Designing an antibody against SH3BGRL

This site on the human adapter protein SH3BGRL poses a mixed chemical problem. A helix carries arginines, a lysine and glutamates, whose charges are costly to pull out of water. Nearby loops mix greasy side chains with serines and exposed backbone. One binding surface has to suit both.

The target sequence is: VIRVYIASSSGSTAIKKKQQDVLGFLEANKIGFEEKDIAANEENRKWMRENVPENSRPATGYPLPPQIFNESQYRGDYDAFFEARENNAVYAFLGLTAPPGSKEAEVQAKQQA

The starting antibody Fv is: VH: EVQLVESGAEVKKPGSSVKVSCKASGGTFSNYAIHWVRQAPGQGPEWMGWIFPILGIAKYAPKFQGRVTITADDFAGTVYMELSSLRSEDTAMYYCARDEYWDSAMDVWGKGTTVTVSS VL: QSVLTQPPSVSAAPGQKVTISCSGSSSNIGNNYVSWYQQLPGTAPKLLIYDNNKRPSGIPDRFSGSKSGTSATLGITGLQTGDEANYYCGTWDSSLSAGVVFGGGTKLTVL

Folding the sequences together gives this model.
């Protein structure tokens, strides 16, 4: 199950837009996911902080939502998601198999040729 | 690097409120938590609460719940602590402090500001 | 009970070593990272140790931290007269009154 850590109470327009872009993409592509709200849930905040790898944390400060996991495996932040989407590699980024006949499956088949 | 500056010293009467500001260098509190800690004369530090401004989350120590409000203006890069129903026991030095990681280690402290409550 | 307990004072001669203890419980020191602060007279606290045993940049290696069970220890070697200060431990307490707790402080005197 894809898990997306988000802050529902964020006052930042940039964070809200990034969260919506991720969640909206997952919904539009019918990818199953769970939202994990770090604003109201202290355990979600602690878990997100502890499970974002050290080399993926900002140089200073706390890692910011959205943060994307497949079960307990870290997949990346918004920038990583955006890059994957630009390259038709979102299923690979999420640790999922691209659907047969999808644009991503076609791109990957051409790259192997 | 980050420097924190609290607003100036205040003298208040019992029963009134005080609102202390804390401003970060660089103009915003990006991804840091800010704690408020006070220290009465001759005493150790006492935690009052924290805020994570970009997430809009605040938590207060139980002793101060109902009397303290911690807020932020991300545009101005400023955090506020308001303490109401002041008593003489609230006379203390008040600090804001940065917490870079979720280990409650406060790595940057303001100089502090004195709040004196007297009649 | 959830209060962190420190000795009220310790002393030693210049060049010697001291340790300062901090005793707590499973809801604080046992399950959370410990930090240590130095407070020189008339100044704000200064972080010496975070994450139980790590030093921020600029803190000399004669300051060390450790944790065992529900107790933490600050070690100071090569004592200098400038080390005379109050020292506080701090940690998160995960009990029903969740929040940051500090020890009562230890006054270090360098004789």
């Amino acid at each position: 199950v894809i898990r997306v850590y988000i802050a529902s109470s964020s006052g930042s327009t940039a964070i809200k837009k990034k969260q919506q872009d991720v969640l909206g993409f997952l919904e539009a592509n019918k990818i199953g996911f769970e939202e994990k709200d770090i604003a109201a849930n202290e355990e979600n905040r602690k878990w997100m902080r502890e499970n974002v790898p050290e080399n993926s944390r900002p140089a200073t400060g706390y890692p910011l939502p959205p943060q994307i996991f497949n079960e307990s495996q870290y997949r990346g932040d918004y920038d990583a998601f955006f890059e994957a989407r630009e390259n038709n590699a979102v299923y690979a980024f999420l640790g999922l198999t691209a659907p047969p006949g999808s644009k991503e499956a076609e791109v990957q088949a051409k790259q192997q040729a | 690097e980050v420097q924190l500056v609290e607003s100036g010293a205040e003298v208040k009467k019992p029963g009134s409120s005080v609102k202390v500001s804390c401003k970060a260098s660089g103009g915003t509190f990006s991804n840091y938590a800010i704690h408020w800690v006070r220290q009465a004369p001759g005493q150790g530090p006492e935690w009052m609460g924290w805020i994570f401004p970009i997430l809009g989350i605040a938590k207060y120590a139980p002793k101060f719940q109902g009397r303290v409000t911690i807020t932020a203006d991300d545009f101005a890069g400023t955090v506020y602590m308001e303490l109401s129903s002041l008593r003489s026991e609230d006379t203390a030095m008040y600090y804001c402090a940065r917490d870079e990681y979720w280990d409650s280690a406060m790595d940057v402290w303001g100089k502090g500001t004195t709040v004196t409550v007297s009649s | 009970q959830s209060v962190l307990t420190q000795p009220p004072s310790v002393s030693a001669a210049p060049g010697q070593k001291v340790t300062i203890s901090c005793s707590g419980s499973s809801s604080n020191i046992g399950n959370n990272y410990v930090s240590w602060y130095q407070q020189l007279p008339g100044t704000a606290p200064k972080l010496l140790i975070y994450d139980n045993n790590k030093r921020p940049s600029g803190i000399p290696d004669r300051f060390s931290g450790s944790k065992s069970g529900t107790s933490a220890t600050l070690g100071i070697t090569g004592l200098q007269t400038g080390d005379e200060a109050n020292y506080y431990c701090g940690t998160w307490d995960s009990s029903l009154s969740a929040g940051v707790v500090f020890g009562g402080g230890t006054k270090l005197t360098v004789l």

Structures and outcomes alike are computed, so a prediction, not an assay, decides each verdict. Binder residues are marked HC (heavy chain) or LC (light chain) and numbered sequentially along each chain. Each trial makes one or more swaps in the current lead, initially the starting design.

1. HC Y101L+W102D replaces a tyrosine that grazes the target and a tryptophan resting against target R45 and Y62. Would dropping this variant mean missing a better binder? Yes, it is predicted to bind better and becomes the current lead. HC D102 forms salt bridges with target R45 and R49 while staying against Y62, and HC L101 makes only glancing contact. Charge pairing is the likely gain, though neither swap is tested alone.

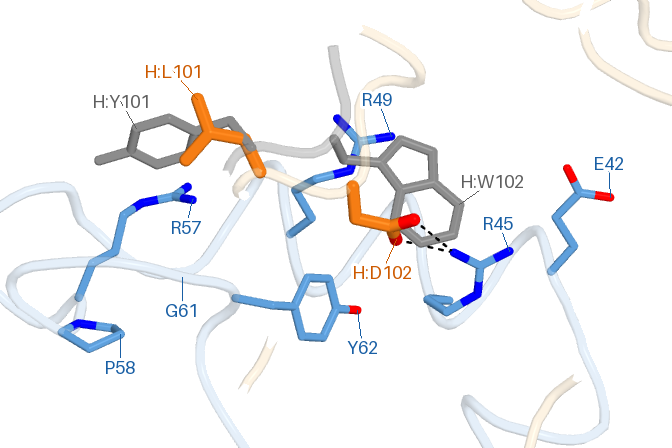
HC Y101L+W102D near target R45, R49 and Y62, with old side chains gray, new ones orange and target residues blue. Each close-up shows one of several predicted models, with close polar atoms joined by dashes; the text counts only contacts that most of the models share.

2. HC L101Y+D102W with LC S94T+V100W restores both aromatics, replacing the salt-bridging aspartate, and changes two LC residues that lack steady contacts. How does it fare against the current lead? It fares worse in the prediction. HC W102 spreads over target I38, R45, M48, R49 and Y62, but the aspartate's salt bridges go, and HC N31 loses its hydrogen bonds to the target Y62 backbone. Those polar losses may outweigh the added packing.

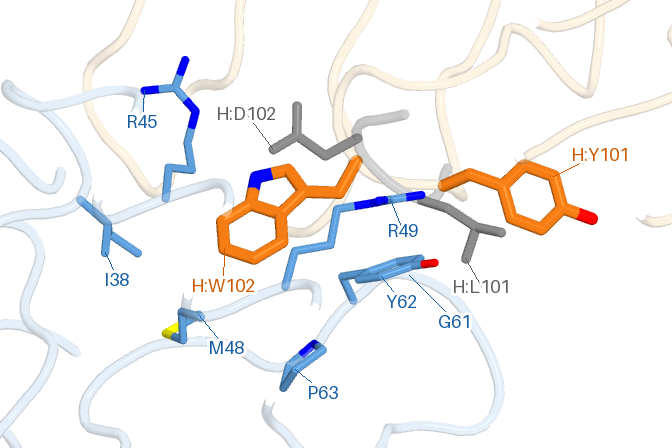
HC L101Y+D102W beside target I38, R45, M48, R49 and Y62.

3. HC I54H changes an isoleucine nestled against target S12, I15 and L64, with a backbone hydrogen bond to S10. Should it be a priority to make? No, predicted binding falls sharply. The variant cannot be placed reliably on the target, so its contacts are unknown. A polar ring plausibly suits this mostly greasy patch less well than a branched hydrocarbon.

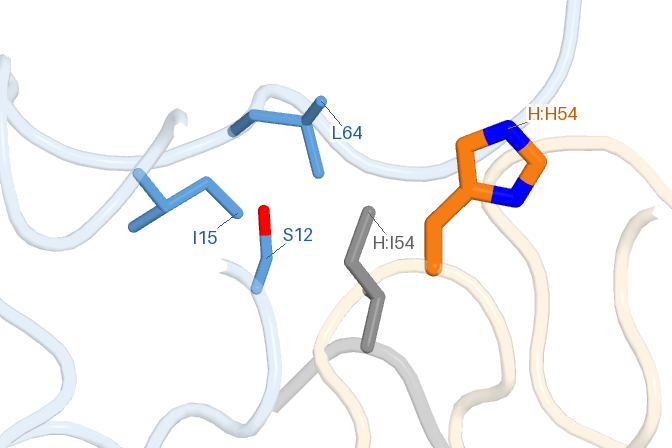
HC I54H beside target S12, I15 and L64.

4. HC G27F+N31R+L101Y+D102W with LC S94T replaces, among others, the salt-bridging aspartate and an asparagine that hydrogen-bonds to the backbone of target T60 and Y62. True or false: this variant falls short of the current lead? True, it is predicted to bind far less well. HC R31 keeps only a contact with target L64, the aspartate's salt bridges vanish, and HC L55 leaves target I38 and Y62. The damage may be shared among several swaps.

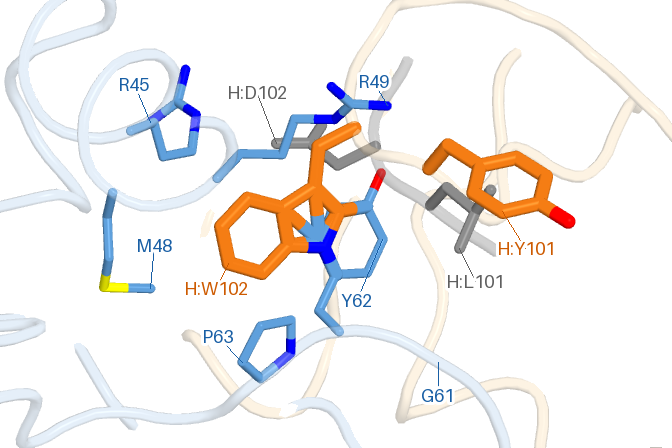
HC L101Y+D102W beside target M48, R49, Y62 and P63.

5. HC L101Y+D102W+A105G with LC N32Q+S94T replaces the aspartate paired with target R45 and R49, plus four residues with little or no contact. Would leaving it out mean missing a better binder? Yes, modelled binding improves, and it becomes the current lead. HC Y101 hydrogen-bonds to target R57 and leans on R49 and Y62, while HC W102 covers target R45, K46, R49 and Y62. Aromatic rings sit well against arginine and lysine, but the starting design has these rings too, so the other swaps may help position them.

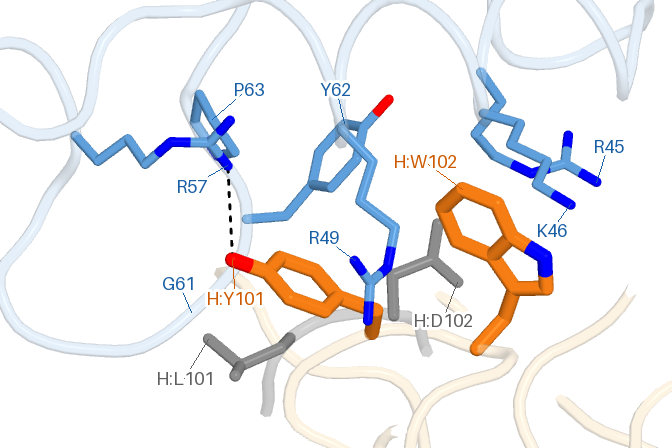
HC L101Y+D102W beside target R45, K46, R49, R57 and Y62.

6. LC V100W enlarges a residue with no lasting hold on the target. How does it compare with the current lead? It is predicted to fare slightly worse. The tryptophan finds no steady partner either. Elsewhere, HC W50 loses target R45 while HC D103 gains a salt bridge to target K46, which suggests that the extra bulk acts indirectly by shifting the interface.

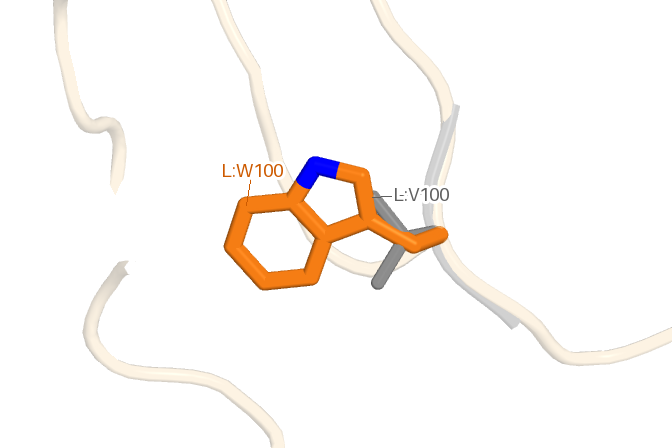
LC V100W, with no target residue close enough to draw.

7. HC N31R replaces an asparagine hydrogen-bonded to the backbone of target T60 and Y62. Does it deserve priority? No, computed binding drops steeply. The arginine only skims that loop, and HC E100 loses its grip on target G61. A new salt bridge from HC K59 to target E42 does not compensate. In this background, the longer side chain probably disturbs a close fit against the loop.

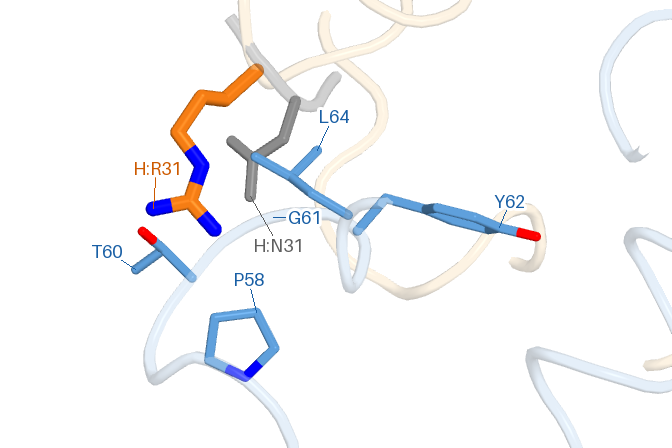
HC N31R beside target P58, T60, G61, Y62 and L64.

8. LC Q32N shortens a glutamine that just brushes target K46. True or false: the binder no longer matches the current lead? False, it is expected to bind about as well, and the lead stays. Asparagine brushes the same lysine. This hints that the gain in trial 5 owes more to HC A105G or LC S94T, though neither is isolated.

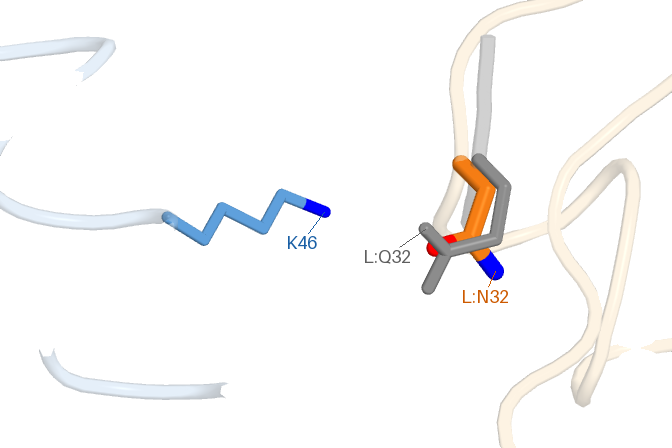
LC Q32N beside target K46.

9. HC G27F+T28P+N31R changes two residues without steady contacts and the asparagine bonded to target T60 and Y62. Would skipping it mean missing a better binder? Yes, predicted binding is slightly better, and it becomes the current lead. HC R31 lies against target L64, while HC F27 and P28 make no lasting contact. The contacts do not explain the gain. The neighboring swaps may reshape the loop to accommodate arginine, although HC G27F also accompanies it in trial 4, where the design fares badly.

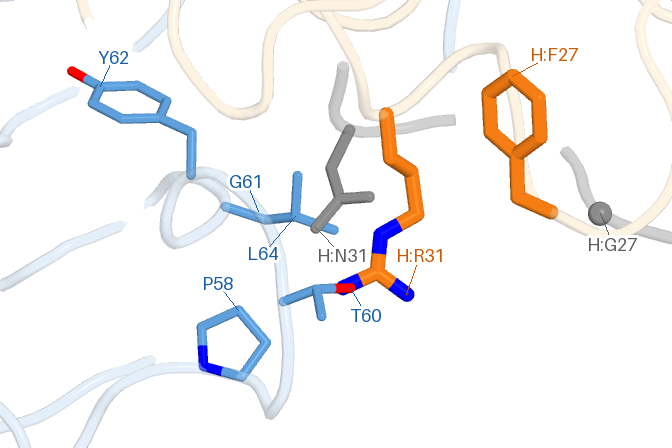
HC G27F+N31R with target P58, T60, G61, Y62 and L64.

10. LC Q32N now shortens a glutamine that hydrogen-bonds to target K46. How does it fare this time? About equally, by prediction, so the glutamine stays. Asparagine only grazes the lysine, and HC Y101 picks up contact with target G61. The lost bond seems worth little, perhaps because water can take its place.

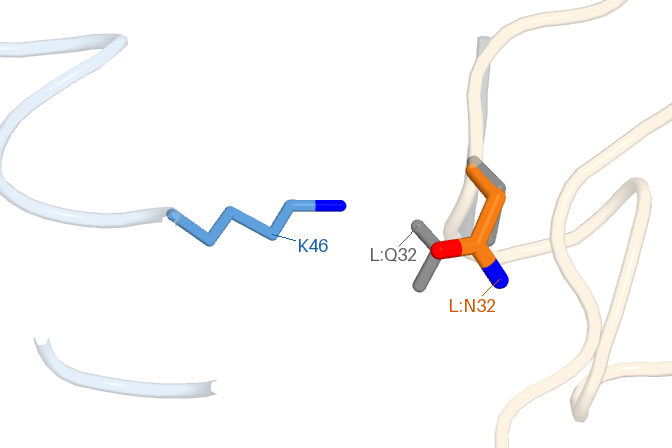
LC Q32N next to target K46.

11. LC W92R replaces a tryptophan that both rests against target E42 and hydrogen-bonds to it. Should it move up the queue? No, predicted binding falls. The arginine forms a salt bridge with target E42, but the ring's packing is gone, as is the bond from LC Q32 to target K46. A charge pair must pay for shedding water, and here it seems worth less than the tryptophan's broad contact.

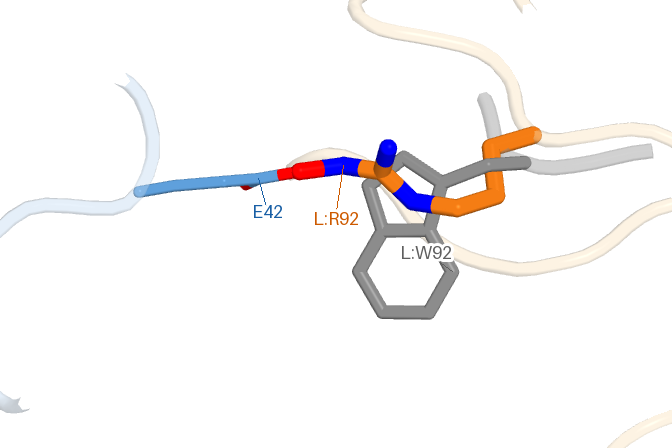
LC W92R beside target E42.

12. HC P28T with LC Q32H replaces a proline without steady contacts and the glutamine bonded to target K46. True or false: this binds less well than the current lead? False, modelled binding is about the same, and the lead is unchanged. Histidine makes only faint contact with the lysine. Unless the swaps offset each other, neither the proline nor that hydrogen bond looks essential.

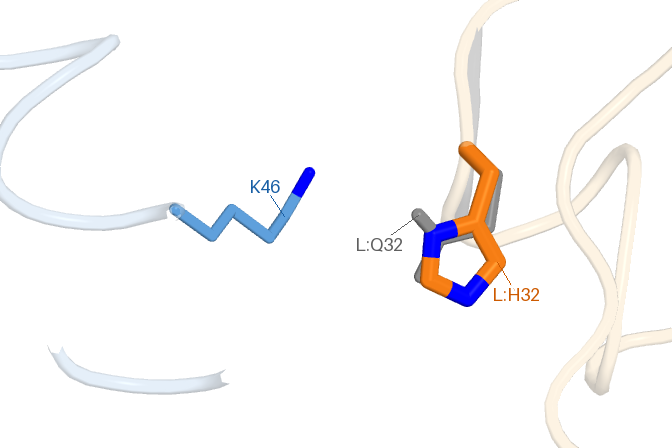
LC Q32H beside target K46.

13. HC P28T+I54F with LC Q32N changes the same proline and glutamine, plus the isoleucine seated against target S12, I15 and L64. Would cutting it from the panel mean missing a better binder? No, predicted binding declines greatly. HC F54 keeps target I15 and L64 but trades S12 for Y62 and P65, both of which HC L55 loses. Since the other swaps are tolerated in trials 10 and 12, the likely cause is the larger ring displacing its neighbor.

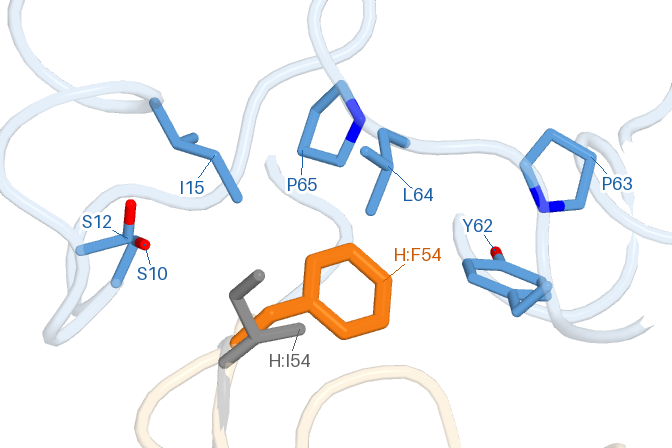
HC I54F beside target S12, I15, Y62, L64 and P65.

14. HC D103Q changes an aspartate that forms a salt bridge with target R49. How does it measure up to the current lead? It is predicted to fare far worse. Glutamine makes only passing contacts, and HC R31, L55 and E100 lose their packing against target L64, Y62 and T60, respectively. Despite some new contacts elsewhere, this suggests that the charge pair helps hold the wider interface in place.

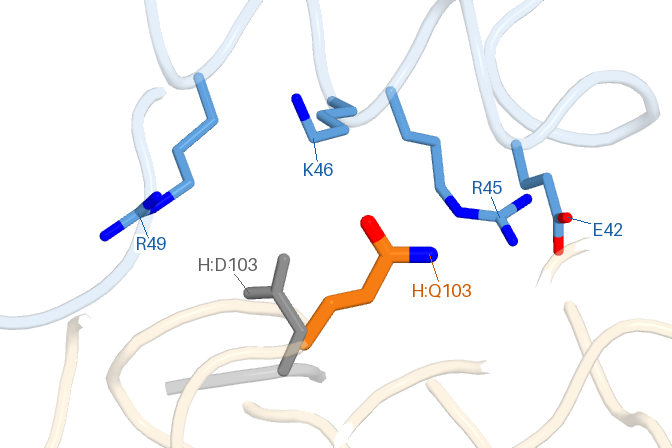
HC D103Q beside target E42, R45, K46 and R49.

The best design overall comes from trial 9 and carries HC G27F+T28P+N31R+A105G and LC N32Q+S94T. It is predicted to bind far better than the start, with moderate confidence in its modelled interface.

Its sequence is: VH: EVQLVESGAEVKKPGSSVKVSCKASGFPFSRYAIHWVRQAPGQGPEWMGWIFPILGIAKYAPKFQGRVTITADDFAGTVYMELSSLRSEDTAMYYCARDEYWDSGMDVWGKGTTVTVSS VL: QSVLTQPPSVSAAPGQKVTISCSGSSSNIGNQYVSWYQQLPGTAPKLLIYDNNKRPSGIPDRFSGSKSGTSATLGITGLQTGDEANYYCGTWDTSLSAGVVFGGGTKLTVL

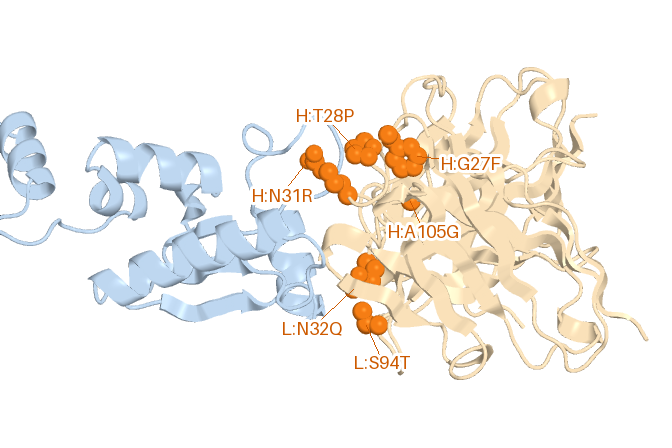
The final complex, with the target pale blue, the binder pale orange and side chains that differ from the start as orange spheres.

At the target's charged helix, the predictions favor acids alongside aromatic rings. HC D103 and LC D51 pair with target R49, HC Y101 and W102 cover the basic side chains and target Y62, and LC W92 meets target E42. Aspartate at HC 102, together with leucine at HC 101, also does well in the starting background.

At the target's loops, they favor branched hydrocarbons: HC I54 against target I15 and L64, and HC L55 against target I38, Y62 and P65. HC Y32 and E100 add hydrogen bonds to target T60 and G61. At the edge of the interface, LC 32 accepts glutamine, asparagine or histidine.

The predictions argue against histidine or phenylalanine at HC 54, a neutral amide at HC 103, arginine at LC 92 and, mildly, tryptophan at LC 100. Arginine at HC 31 is best avoided as a lone swap, since it comes out ahead only with neighboring changes in a suitable background.